# Designing a minibinder against an actinomycete protein

A phenylalanine on one of the target's helices offers a flat, nonpolar ring, in a site that otherwise mixes tryptophans with polar and acidic side chains. The target is a probable glutathione S-transferase-related transmembrane protein from Actinomycetes, possibly just one domain of it.

Target sequence: MTARTDRLELDRTVLGTPEELWSAWTTEAGLAGWWWHTWPDTRYRVDGRLGGTYHIEAAANGIAVRGEYLTWNPFTALEFSWIWTEDGADDPPERVSVTFSPDGERTRVHLVHTGPWTTSESAENYRQGWTFVLDALEASRS

Starting binder, 64 residues: NEEEYRKKKNRLMFLYAKAQEEIEELEEALKKDPDNAELRRKYRDARKRMYILIQKLDYLEQKR

The predicted pose of the binder on its target:
Amino acid sequence: MTARTDRLELDRTVLGTPEELWSAWTTEAGLAGWWWHTWPDTRYRVDGRLGGTYHIEAAANGIAVRGEYLTWNPFTALEFSWIWTEDGADDPPERVSVTFSPDGERTRVHLVHTGPWTTSESAENYRQGWTFVLDALEASRS
Amino acid sequence: NEEEYRKKKNRLMFLYAKAQEEIEELEEALKKDPDNAELRRKYRDARKRMYILIQKLDYLEQKR
Repeated sequence: MTARTDRLELDRTVLGTPEELWSAWTTEAGLAGWWWHTWPDTRYRVDGRLGGTYHIEAAANGIAVRGEYLTWNPFTALEFSWIWTEDGADDPPERVSVTFSPDGERTRVHLVHTGPWTTSESAENYRQGWTFVLDALEASRS
Repeated sequence: NEEEYRKKKNRLMFLYAKAQEEIEELEEALKKDPDNAELRRKYRDARKRMYILIQKLDYLEQKR
């Protein structure tokens, strides 16, 4: 089976309730525990609501990501646009969908990231990046 | 342990060097065809991979 060039999909089952995982994804304090957390200059701004925006910036590296919350179903489903910025230049908008499903003391986090990519390398790069930050999320829950 | 640390670091540094080589090649190609959307997308992908490797290297140093 050939990997899709315009979509990637990941699953992680991590310790915590859907409410806790929701908070980790939708608050500034939550994101700071796992998202680019190894870069201490990272700034997190979140307007957590349907139609609100988020902006995460690692200025020392000249990169940022921002977007708008497109689906806001607390504790269950989150969808947001994704605009990668590098040295002041924006990539075309992409889309990320995350769902949270309870599994005993753990929560299954299912992530889909779609973009206008024409090669499997784009999806593979994002898979590796998401894998790294999701590993950090999992480690933060121990 | 120090042996596992050095092995992981050497592998990450190797991958970082390969990413830099690809970036240089794409920069040269873009000089010849600067509005090529495919080349610009490949360039952005290679730089994103470079940033992932920087994150992994920084994380490795913090765990040491």

All structures and outcomes here are a model's predictions, plausible but unverified by experiment.

That phenylalanine is the target's Phe132, and the binder approaches it with its second helix. Each trial mutates the running best, initially the starting binder, and every mutated position lies on that helix.

## Trial 1: K48V/Y59L

Against the running best, K48V/Y59L is predicted to bind worse. Binder Lys48 lies along the target's Trp84 and Tyr126, hydrogen-bonds to the latter and forms a salt bridge with Asp91. Binder Tyr59 rests on target Thr38 and Phe132. Valine has neither lysine's reach nor its charge, but the variant's placement is uncertain and either mutation could be responsible.

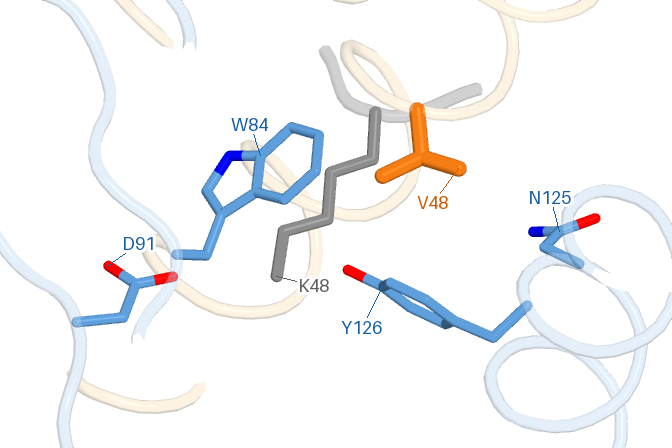
K48V near target Trp84, Asp91 and Tyr126, with the old side chain gray, the new one orange and target residues blue. Throughout, dashed lines are the polar contacts of just the one model drawn; the text goes by what most predictions agree on, which may be fewer bonds.

## Trial 2: I52S/Y59V

For the I52S/Y59V variant, the predicted strength of binding shrinks. Binder Ile52 sits against target Gln128 and Gly129, while Tyr59 covers Phe132. Both replacements are smaller and plausibly bury less surface, though the model yields no reliable arrangement to check.

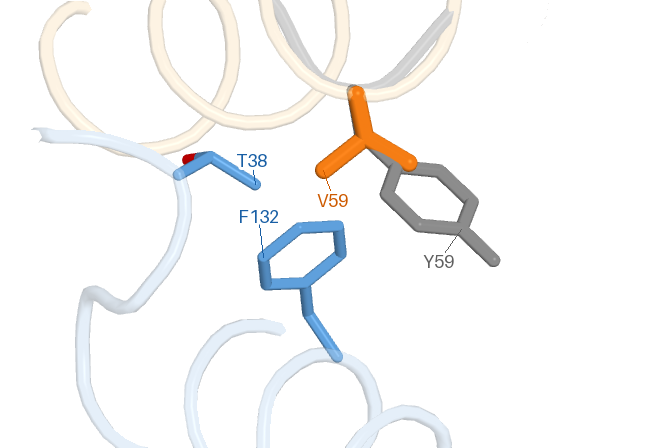
Y59V near target Thr38 and Phe132, with the variant laid onto the earlier design's pose.

## Trial 3: E38D/I54V

The way I read the prediction, E38D/I54V is a non-event for binding. Binder Glu38 only grazes target Thr118 and Thr119, and binder Ile54 leans on target Trp39. Trimming a carbon from each seems tolerated, although the new contacts are uncertain. The starting design stays.

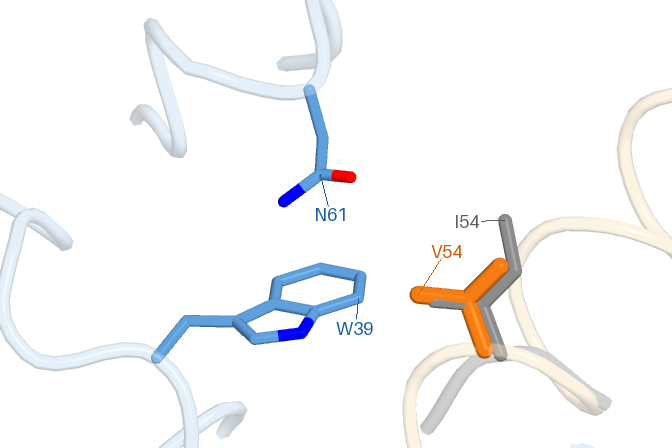
I54V beside target Trp39 and Asn61.

## Trial 4: Q55M/Y59H

Q55M/Y59H is computed to bind better than the running best, and replaces it. Binder Gln55 lies between the target's Trp39 and Phe132; methionine keeps those neighbors and reaches Trp36 too. Its flexible, nonpolar chain should suit aromatic surroundings. Binder His59 gives up target Thr38 but keeps a ring against Phe132. The credit belongs to the pair.

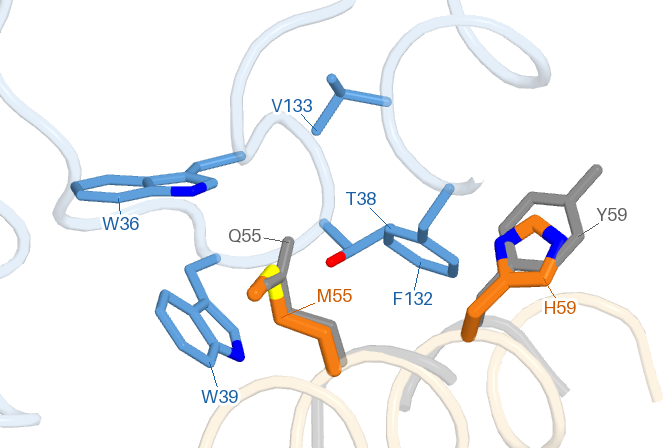
Q55M/Y59H among target Trp36, Thr38, Trp39 and Phe132.

## Trial 5: R41E

With R41E, the expected strength of binding grows greatly, and the mutation is carried forward. Binder Arg41 touches and hydrogen-bonds to target Thr119. Glutamate nestles against Trp117 and Thr118 of the same loop, bonding to the Thr118 side chain and the backbone of both threonines. A carboxylate accepts hydrogen bonds from backbone amides and hydroxyls, which probably explains why an acid succeeds on this acid-rich target.

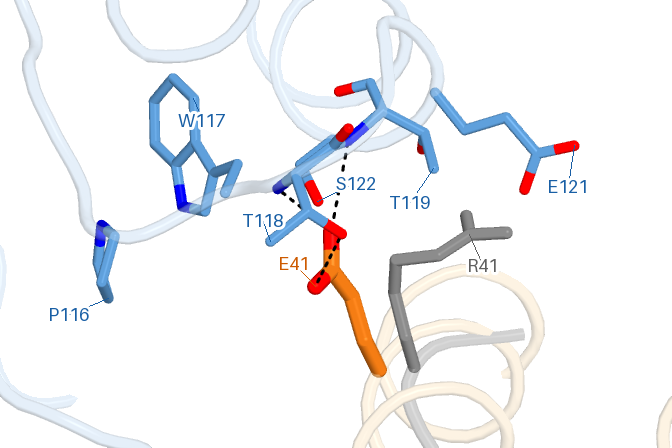
R41E at the target loop containing Trp117, Thr118 and Thr119.

## Trial 6: Y51I/M55Q

As I see it, Y51I/M55Q is modelled as neutral for binding, so the running best stands. Binder Tyr51 hydrogen-bonds to the backbone of target Asn61 and touches Ile63 and Glu86; isoleucine trades this for nonpolar contact with Ile63 and Trp84. Binder Gln55 keeps target Trp39 and Phe132 but loses methionine's contact with Val133. The effects may both be small, or may cancel.

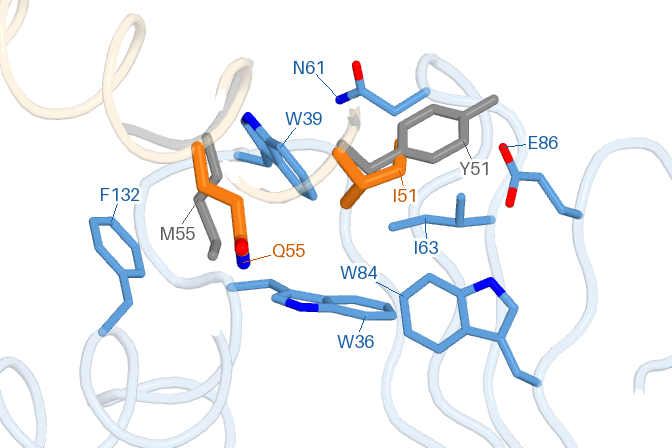
Y51I/M55Q with target Trp39, Asn61, Ile63, Trp84 and Phe132.

## Trial 7: Y51I/I52L

Relative to the running best, Y51I/I52L comes out better in the prediction, and both mutations are kept. Binder Ile51 again gives up the hydrogen bond and rests on target Ile63. Binder Leu52 retains target Asn125 and shifts from Gly129 to Gln128. Leucine favors helices and may fit here better, but the contacts alone do not explain the gain.

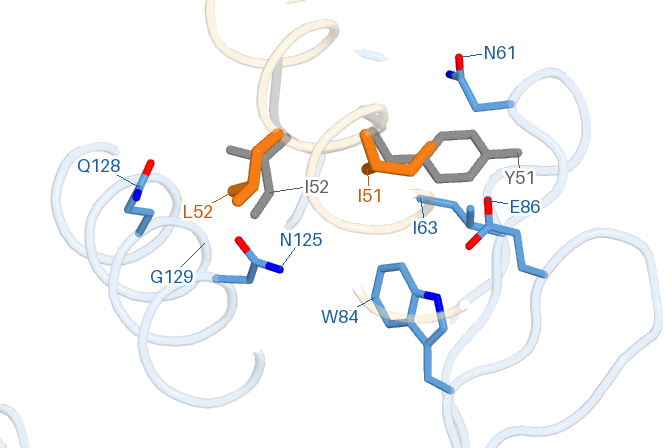
Y51I/I52L near target Ile63, Asn125, Gln128 and Gly129.

## Trial 8: R49L/D58L

For R49L/D58L, the computed strength of binding falls sharply. Binder Arg49 forms a salt bridge with target Glu121, and binder Asp58 accepts a hydrogen bond from target Trp39. Leucine can do neither job. The variant cannot be placed reliably, and we cannot tell which loss matters more.

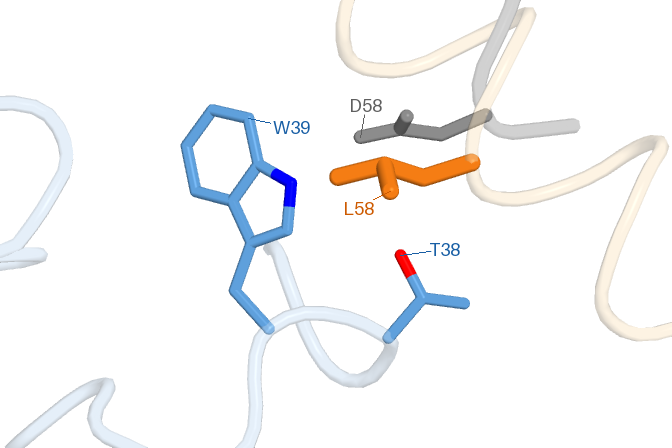
D58L beside target Thr38 and Trp39.

## Trial 9: L52A/Q62R

I read L52A/Q62R as a large predicted loss for binding. Binder Leu52 fills the space by target Asn125 and Gln128, whereas alanine hardly reaches Gln128. Binder Arg62 touches target Thr38 as glutamine does. Hydrogen bonds also vanish from binder Glu41 to the Thr119 backbone and from binder Asp58 to Trp39, suggesting a wider loosening.

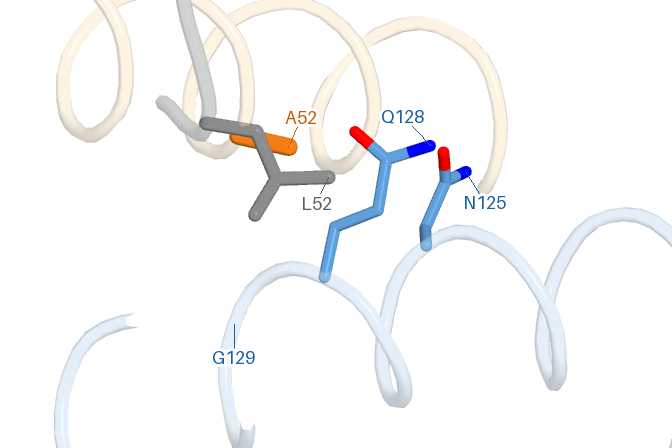
L52A facing target Asn125, Gln128 and Gly129.

## Trial 10: R44E/Q62G

Compared with the running best, R44E/Q62G is expected to bind far worse. Binder Arg44 lies over target Asp91 and Pro92, so glutamate would bring like charges together. Glycine removes the binder side chain that meets target Thr38 and tends to destabilize helices. Both explanations are inferences, since no dependable complex emerges.

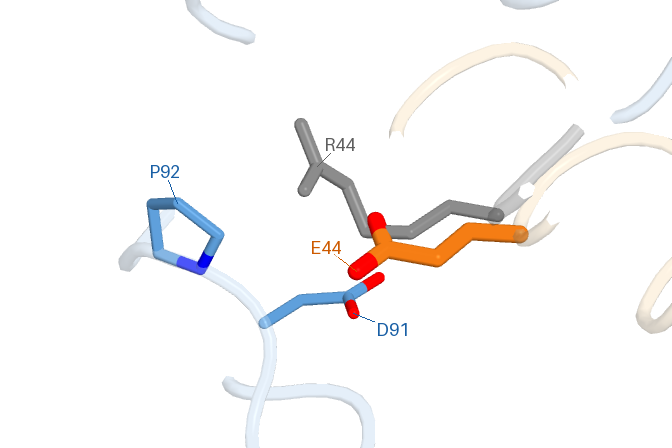
R44E next to target Asp91 and Pro92.

## Trial 11: I51S/D58N

In the I51S/D58N variant, modelled binding weakens greatly. Binder Ser51 leaves target Ile63 and hydrogen-bonds to Glu86, which loses its salt bridge with binder Arg47. Binder Asn58 drops aspartate's bond to target Trp39, merely brushing it and Asn61. The new hydrogen bond apparently cannot repay these losses.

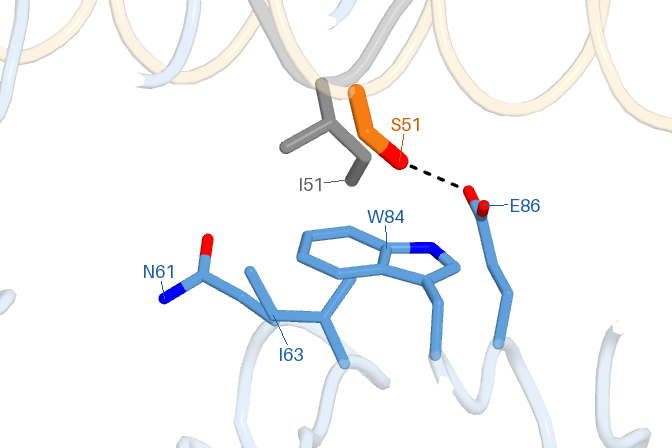
I51S near target Ile63, Trp84 and Glu86.

## Trial 12: K48I

To my eye, K48I is a major loss for predicted binding, and this time Lys48 changes alone. The binder's lysine lays its hydrocarbon stem along target Trp84 and Tyr126 and delivers a positive charge to Asp91. The variant's geometry is unresolved, but isoleucine, like valine earlier, is short, branched and uncharged. The position seems to need reach and charge.

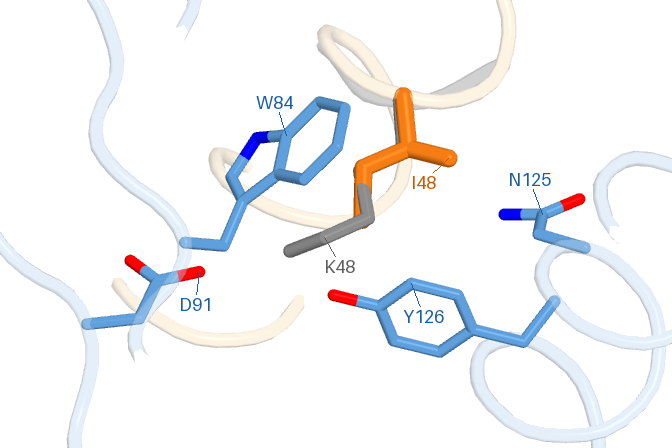
K48I among target Trp84, Asp91 and Tyr126.

## Trial 13: E41F/D58E

Set against the running best, E41F/D58E is predicted to be far worse. Binder Phe41 touches target Pro116 but forfeits glutamate's hydrogen bonds to Thr118 and Thr119. Binder Glu58 preserves the bond to target Trp39, so position 41 is the likelier cause. Gains elsewhere, including a salt bridge from binder Arg44 to target Asp91, do not rescue the variant.

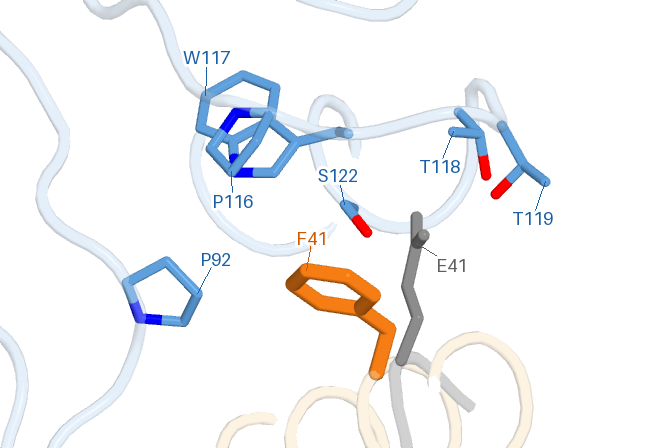
E41F beside target Pro116, Trp117, Thr118 and Thr119.

## Trial 14: R47N/Q62S

For R47N/Q62S, the predicted strength of binding persists, and the running best is unchanged. Binder Asn47 still touches target Glu86 but lacks arginine's salt bridges to it and Asp87. Binder Ser62 scarcely reaches target Thr38. These interactions may be dispensable, or offset as binder Leu52 shifts toward target Gly129 and Phe132.

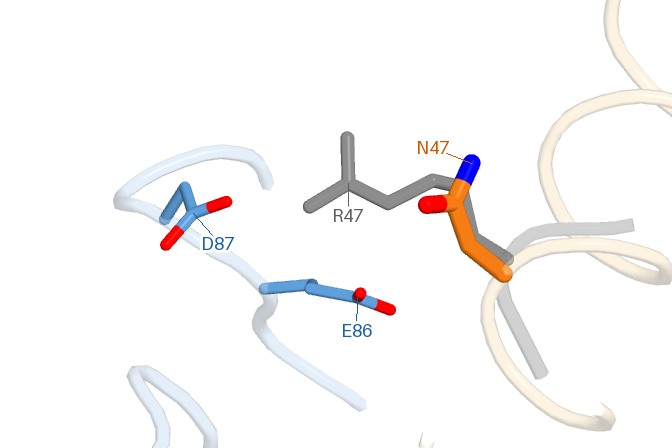
R47N facing target Glu86 and Asp87.

## Trial 15: R47K/K56F

The way I see it, R47K/K56F is a computed gain for binding, and it becomes the running best. Binder Lys47 keeps the salt bridge to target Asp87 while only touching Glu86. At binder position 56, a hydrogen bond to target Gln128 gives way to a ring against Phe132. That aromatic contact is a plausible source of the gain, though it is not tested alone.

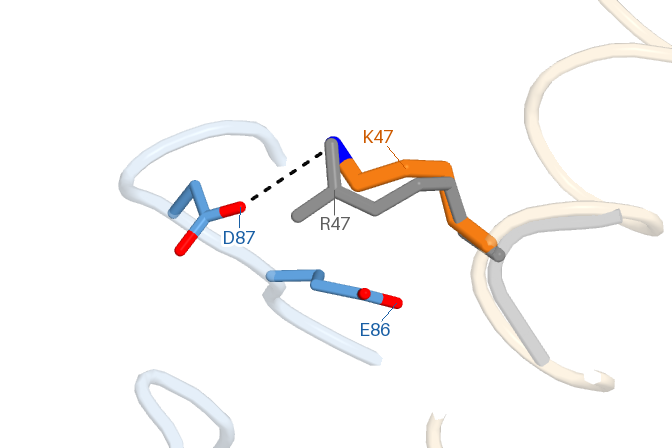
R47K facing target Glu86 and Asp87.

## Trial 16: D45E/H59L

Versus the running best, D45E/H59L is modelled as worse. Binder Asp45 hydrogen-bonds to target Ser122 and sits near the like charge of Glu121. The longer glutamate keeps that bond and adds one to Asn125, but approaches acidic Asp91 instead. Binder Leu59 still meets target Phe132, without a ring, and binder Ile51 loses a contact with target Trp84. No single cause stands out.

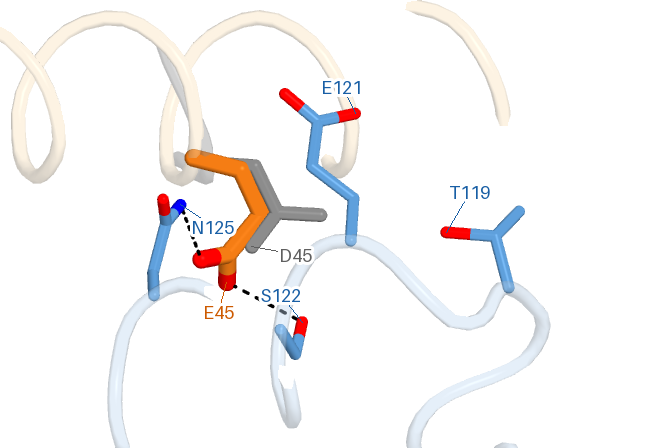
D45E near target Glu121, Ser122 and Asn125.

## Trial 17: K47F/L52I

With K47F/L52I, the expected strength of binding declines. Binder Phe47 reaches target Ile63 but sets a nonpolar ring against Glu86 and Asp87, losing the salt bridge. Binder Ile52 keeps leucine's neighbors. Elsewhere, binder Glu41 and Ile51 slip off target Trp117 and Trp84, respectively. Since asparagine is tolerated at 47, lost charge is probably not the whole explanation.

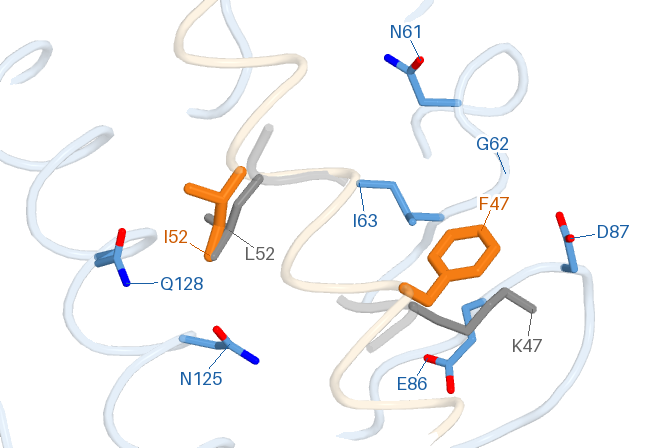
K47F/L52I with target Ile63, Glu86, Asp87, Asn125 and Gln128.

## What this target wants

The best design overall comes from trial 15 and carries R41E/R47K/Y51I/I52L/Q55M/K56F/Y59H. It is predicted to bind far better than the start, with a confidently modelled interface.

Final binder: NEEEYRKKKNRLMFLYAKAQEEIEELEEALKKDPDNAELREKYRDAKKRMILLIMFLDHLEQKR

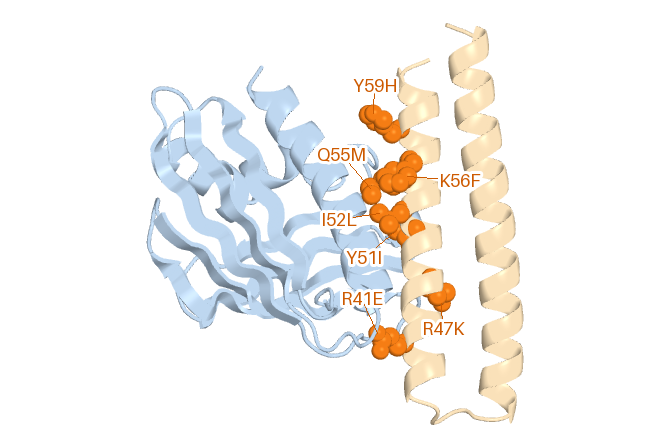
The whole final complex, with the target pale blue, the binder pale orange and side chains that differ from the start as orange spheres.

The predictions most clearly favor two binder residues, each tested by a lone mutation: Glu41, accepting hydrogen bonds from the target's Thr118 and Thr119, and Lys48, reaching past its Trp84 and Tyr126 to Asp91.

The remaining preferences come from paired mutations and are less certain. The model favors nonpolar side chains along the binder helix: Ile51 against target Ile63 and Trp84, Leu52 against Asn125 and Gln128, and Met55 between Trp39 and Phe132, where the rings of binder Phe56 and His59 also gather. It favors keeping binder Arg44 and Arg49 near target acids, Asp45 by target Ser122, and Asp58 bonded to target Trp39. Binder position 47 accepts basic or small polar side chains.

The predictions argue against nonpolar residues at binder positions 41, 47, 48 and 49, small ones at 51 and 52, an acid at 44, aliphatic replacements for the ring at 59, and losing the hydrogen bond at 58.